A tryptophan, offering both a broad ring and a hydrogen-bond donor, sat on a helix beside the last strand of the target, a barnase inhibitor from Betaproteobacteria.

Target sequence: MKTVTLDGAAVKDEPSFHAECQRVFGFPTFYGGNMSAWVDCMGYLDEPDAGMSAVSVQLGEILVLEVKSADAFKSAAPSLWLAFLECVAFVNWRRVEAGARPILAVSAYA

Starting minibinder, 72 residues: GHIAQVVLVDKDGNMETYDVDSDDLEEFVEDFLEENVDDDDDVEIEEIETKYGKLYIITIDGKLYAYLQIVI

Predicted structure:
Amino acid sequence: MKTVTLDGAAVKDEPSFHAECQRVFGFPTFYGGNMSAWVDCMGYLDEPDAGMSAVSVQLGEILVLEVKSADAFKSAAPSLWLAFLECVAFVNWRRVEAGARPILAVSAYA
Amino acid sequence: GHIAQVVLVDKDGNMETYDVDSDDLEEFVEDFLEENVDDDDDVEIEEIETKYGKLYIITIDGKLYAYLQIVI
């Protein structure tokens, strides 16, 4: 199990969410800054040679995405918080549909 | 108590998100499994210990995919 921390207080809207994730994960400079791009990048966490994230996990390992100050994130952008949780679930669902294992979990205290 | 947030995903990728009292979480999971798992289903449960508490990821092969991501 590997843990990475997002600063929830840095998230006010979609651009700041994607900027914080790009900072933390080291997404490539061509990162589109949208949830479709985010989902694609997260699907490659166990494939570091794909160049989609500087953060990686071993095969069968789950990345725990810790959200610091999650109450600030939820208060500032409640619809984005819901979309974020659902996209995490969608990353896992798409992997399981393709015969892979879940790769991502969210840990937050609000 | 604290609120756990649960995301359920069906086999077509349709999602519903629920707020569940963290004190009721084990009962919620048990009820969910009883309602959605048949005897011949493969169920896989990942229990993850984090600094904020336990998280659960549950998959039910061949019927319903349920991802219980808990924010406590």

Every structure and binding effect described here was computed, not measured.

## Trial 1

The substitution p.Glu46Gln, in binder strand 3, had a neutral predicted influence on binding. A salt bridge to target Arg101 became a hydrogen bond, and packing against target Ile62 lapsed. The charge seemed dispensable, and the starting design remained the incumbent.

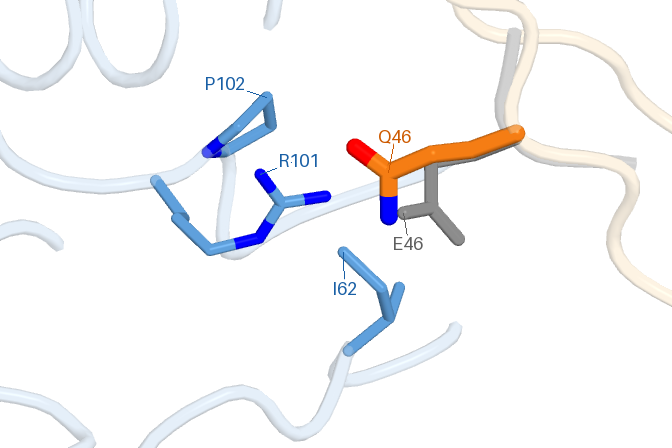
Binder p.Glu46Gln, old side chain gray and new orange, with target Ile62, Arg101 and Pro102 in blue. Each close-up shows one of several predicted models, with close polar atoms joined by dashes; the text follows the consensus of the predictions, so the two can differ.

## Trial 2

The variant with p.Lys51Glu and p.Tyr65Phe showed a predicted affinity loss. Binder loop position 51 traded a salt bridge with target Glu66 for a like-charge encounter, while position 65 in strand 5 stopped grazing target Trp93. Repulsion was a plausible cause, though not isolated.

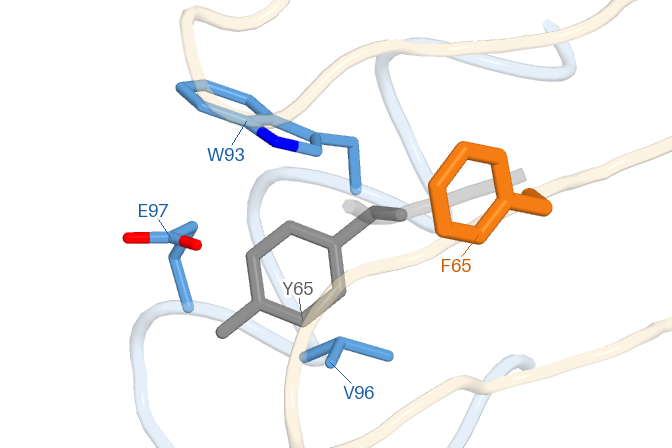
Binder p.Tyr65Phe with target Trp93, Val96 and Glu97.

## Trial 3

Carrying p.Tyr52His and p.Tyr65Phe, the binder was predicted to bind more strongly than the incumbent. Its loop residue 52 released target Glu66 and gained backbone hydrogen bonds with target Ser107 and Ala108, while Phe65 made no lasting contact. The new bonds offered the likelier explanation, but neither substitution was tested alone. Both were carried forward.

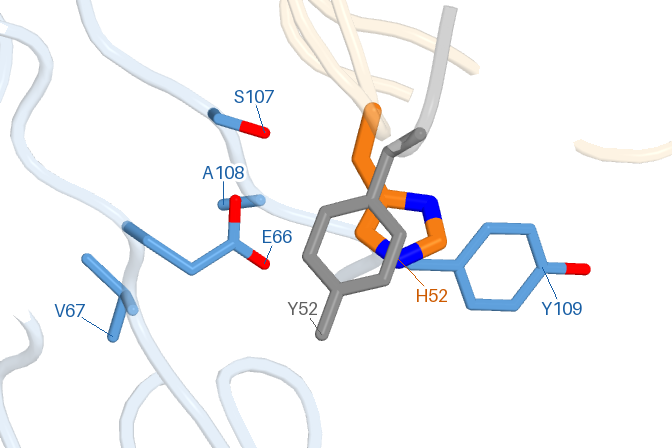
Binder p.Tyr52His with target Glu66, Ser107, Ala108 and Tyr109.

## Trial 4

Taken together, p.Asp10Val and p.Gln69Val appeared to disfavor modelled binding strongly. In binder strand 5, Gln69 had hydrogen-bonded to the backbone of target Val106; valine packed against target Leu85 and Val106 but could not supply that bond. Binder position 10 stopped brushing target Trp93, and the pose shifted. The two effects could not be separated.

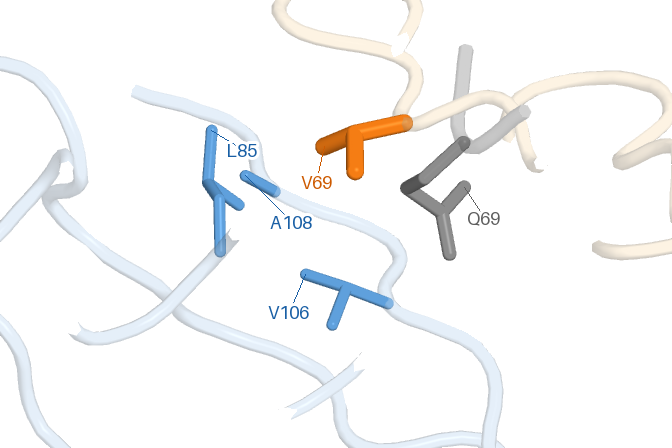
Binder p.Gln69Val with target Leu85 and Val106, the old binder overlaid on the new pose.

## Trial 5

Within the binder's contact loop, p.His52Phe was predicted to disfavor binding. Phenylalanine still lay against target Tyr109, but the binder moved and the backbone bonds with target Ser107 and Ala108 disappeared. A smaller, polar ring apparently seated this loop better.

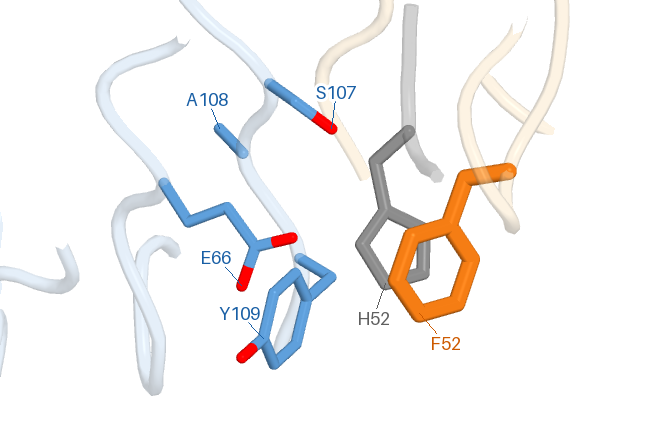
Binder p.His52Phe with target Ser107, Ala108 and Tyr109.

## Trial 6

Combining p.Asp12Gly and p.Ile48Val gave a predicted affinity loss. Binder loop position 12 still skimmed target Trp93, and position 48 in strand 3 still met target Ile62. Binder His52 lost its hold on target Ala108, but the local contacts did not explain why.

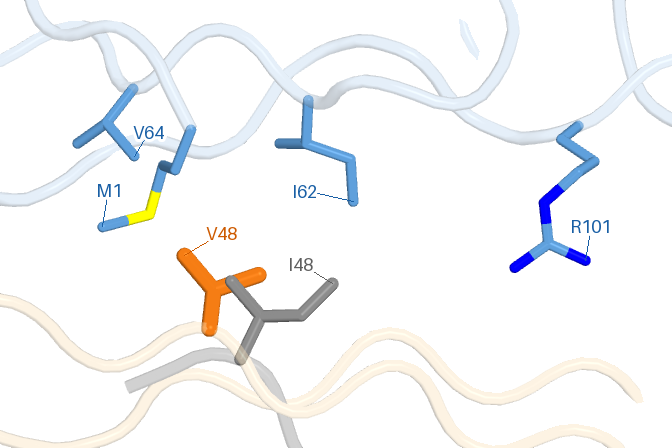
Binder p.Ile48Val with target Ile62 and Val64.

## Trial 7

With p.Ile70Met in strand 5, the binder was expected to bind more weakly than the incumbent. A marginal contact with target Val106 gave way to a main-chain hydrogen bond with target Ala108. However, the pose moved and binder His52 lost its bond to target Ser107, perhaps outweighing the gain.

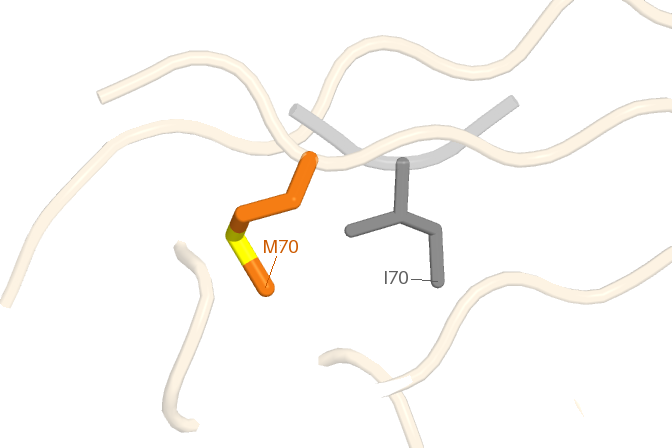
Binder p.Ile70Met, the old binder overlaid on the new pose, with no target residue near enough to draw.

## Trial 8

On its own, p.Ile57Phe appeared to disfavor computed binding strongly. In binder strand 4, isoleucine had rested on target Pro102; phenylalanine also reached target Ile62 and Ala105. The bulkier ring probably wedged the binder out of position, since its His52 backbone bonds were lost.

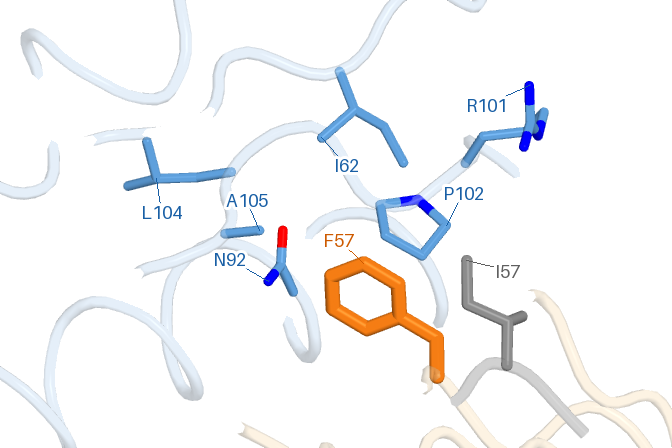
Binder p.Ile57Phe with target Ile62, Pro102 and Ala105.

## Trial 9

In binder strand 5, p.Val71Ala was predicted to disfavor binding heavily. Valine had nestled among target Trp81, Val106 and Ala108, whereas alanine only grazed Ala108 and the pose changed. Removing two methyl groups likely left this hydrophobic patch underfilled.

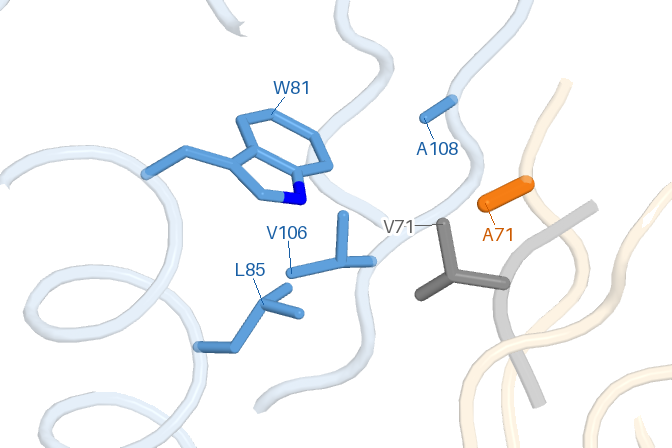
Binder p.Val71Ala with target Trp81, Val106 and Ala108.

## Trial 10

Variant p.Gln69Asn lost predicted affinity. The shorter side chain gave up packing with target Ala105 and the bond to the target Val106 backbone, and the binder shifted. The amide apparently needed glutamine's extra methylene to reach its partner.

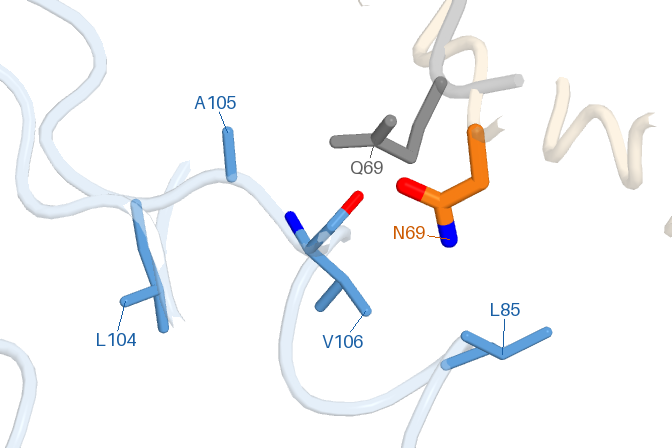
Binder p.Gln69Asn with target Ala105 and Val106.

## Trial 11

Bearing p.Gln5Glu in strand 1, the design was modelled as a weaker binder than the incumbent. Glutamate kept the hydrogen bond to target Trp81 and the packing against target Leu85, and added a salt bridge to target Lys74. That pairing seemingly failed to offset a shift that parted binder Thr50 from target Val64 and broke binder His52's bond to target Ser107.

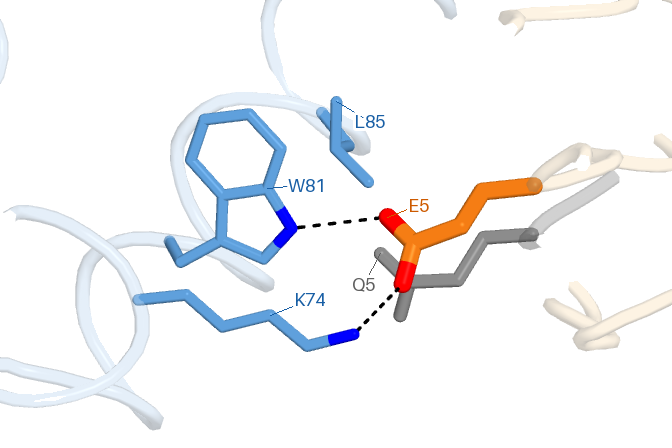
Binder p.Gln5Glu with target Lys74, Trp81 and Leu85.

## Trial 12

Taken alone, p.Glu16Thr appeared to favor predicted binding. Neither residue at this position in binder strand 2 touched the target consistently, so contacts did not explain the gain. Threonine's preference for strands may have steadied the sheet. The substitution joined the incumbent.

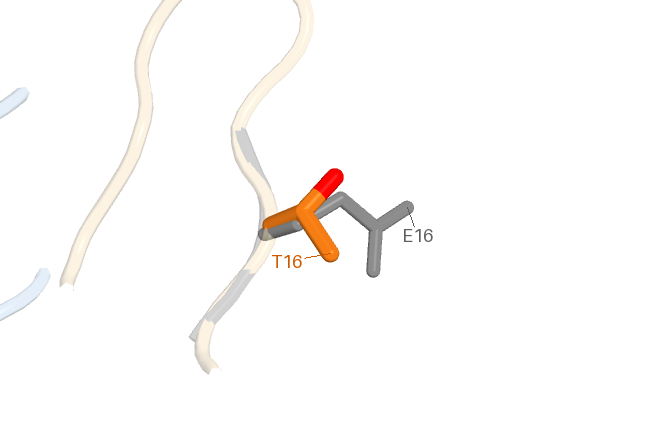
Binder p.Glu16Thr, with no target residue near enough to draw.

## Trial 13

At the binder's interface, p.Leu55Thr with p.Ile72Val disfavored predicted binding. Position 55 in strand 4 lost its packing against target Ala105, while the terminal valine preserved isoleucine's contacts with target Ala108 and Tyr109. Losing leucine was the likelier cause, though unproven.

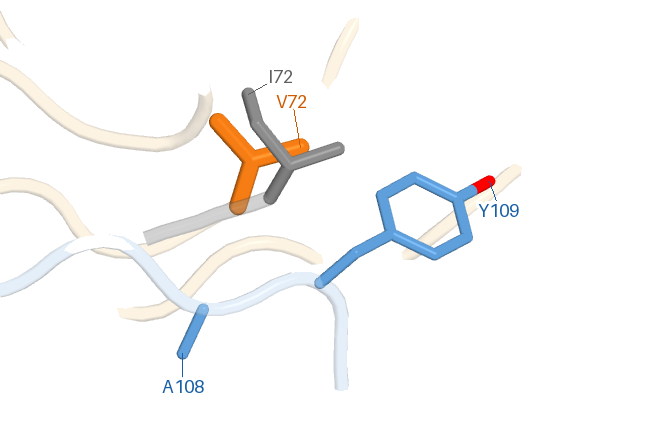
Binder p.Ile72Val with target Ala108 and Tyr109.

## Trial 14

Variant p.His52Leu brought a large predicted affinity loss. Like phenylalanine, leucine retained only target Tyr109 in a displaced pose, without the backbone bonds to target Ser107 and Ala108. Hydrophobic contact alone seemed a poor replacement for histidine's fit.

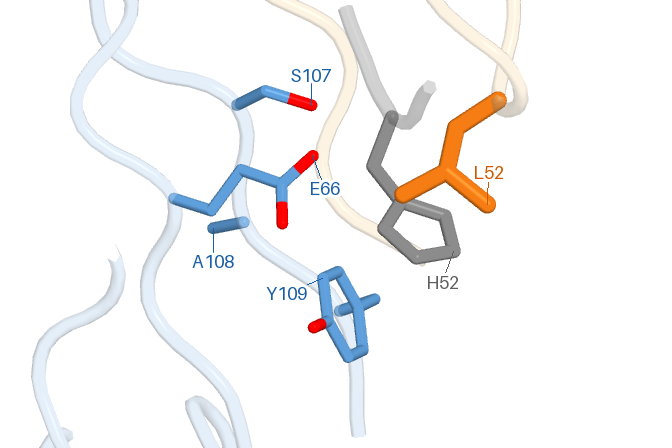
Binder p.His52Leu with target Ser107, Ala108 and Tyr109.

## Trial 15

Carrying p.Leu64Arg in strand 5, the binder was predicted to be far weaker than the incumbent. Leucine had leaned on target Val96; arginine merely brushed target Trp93 as the pose moved. A long, charged side chain probably suited this nonpolar spot on the helix poorly.

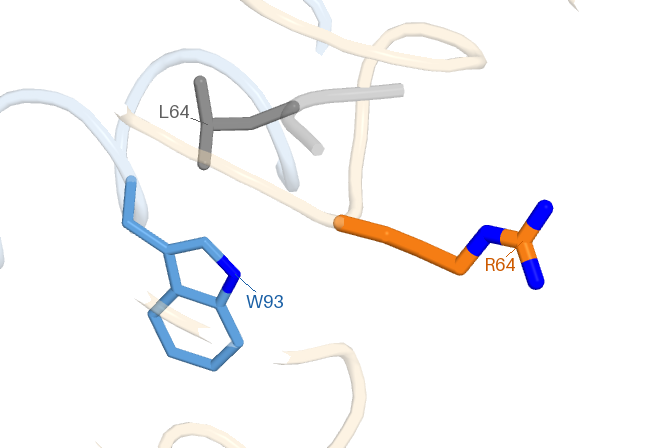
Binder p.Leu64Arg with target Trp93, the old binder overlaid on the new pose.

## Trial 16

By itself, p.Gln69Leu appeared to disfavor modelled binding sharply. Leucine left the target's strand residues Ala105 and Val106 for its helix residues Val88 and Ala89. Alongside the valine and asparagine results, this suggested that the position needed both reach and a hydrogen-bonding tip.

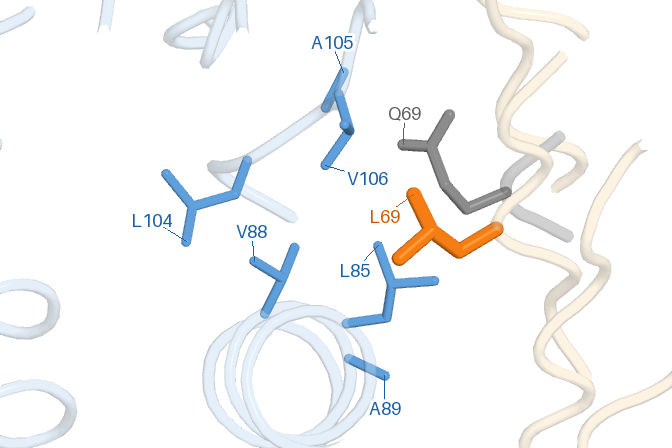
Binder p.Gln69Leu with target Val88, Ala89, Ala105 and Val106.

## Trial 17

In the binder's N-terminal loop, p.His2Phe had a neutral influence on computed binding. Either ring lay against target Tyr109, suggesting that histidine's polarity mattered little here. The incumbent was retained.

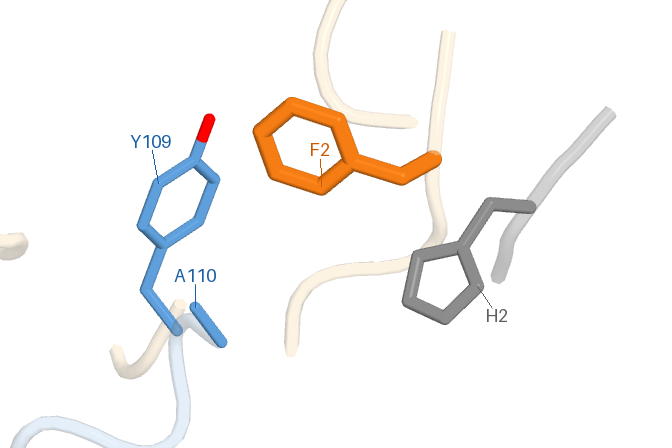
Binder p.His2Phe with target Tyr109 and Ala110.

## Trial 18

The variant pairing p.Gln5Ile with p.Val71Leu showed a large predicted affinity loss. Binder Ile5 kept target Leu85 but could not hydrogen-bond to target Trp81. In the shifted pose, binder Leu71 only skimmed the target's last residues. Both positions thus lost Trp81, and neither could be blamed alone.

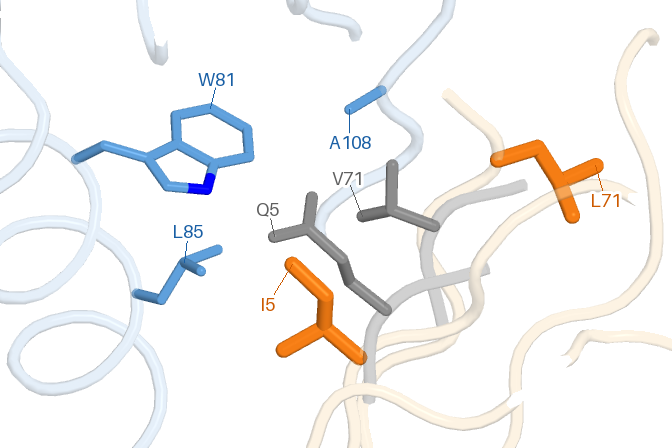
Binder p.Val71Leu and p.Gln5Ile with target Trp81, Leu85 and Ala108, the old binder overlaid on the new pose.

## Final design

The best design carried p.Glu16Thr, p.Tyr52His and p.Tyr65Phe. It was predicted to bind far better than the start, through a confidently modelled interface.

Final sequence: GHIAQVVLVDKDGNMTTYDVDSDDLEEFVEDFLEENVDDDDDVEIEEIETKHGKLYIITIDGKLFAYLQIVI

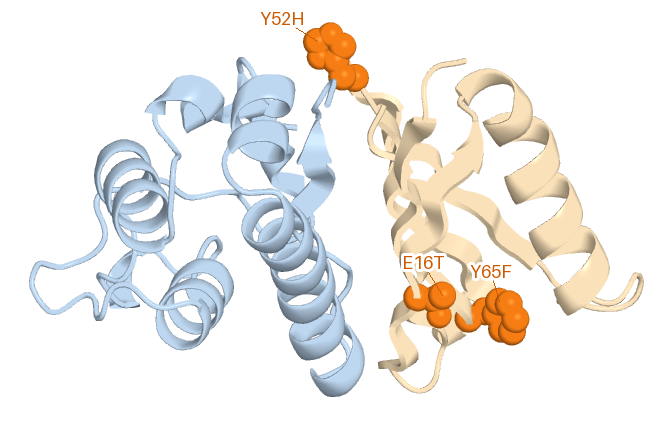
The final complex, target pale blue and binder pale orange, with side chains that differ from the start as orange spheres.

The predictions favored a binder hydrogen-bonded along the target's last strand and tail, with histidine at binder position 52 beside target Ser107 and Ala108, and glutamine at 69 reaching the target Val106 backbone. They also favored closely sized hydrophobic side chains: binder Val71 against target Trp81, binder Ile57 on target Pro102, binder Leu64 on target Val96 and, less certainly, binder Leu55 on target Ala105. Uncharged glutamine was preferred at binder position 5, facing target Trp81, and threonine at 16, away from the interface.

Binder positions 2 and 46 tolerated phenylalanine and glutamine, respectively. The predictions argued against extra bulk at binder position 57, resizing 71, shortening 69, nonpolar replacements at 52 or 69, arginine at 64, and glutamate at 5 or probably 51. Added contacts did not compensate when the binder's His52 loop lost its backbone bonds.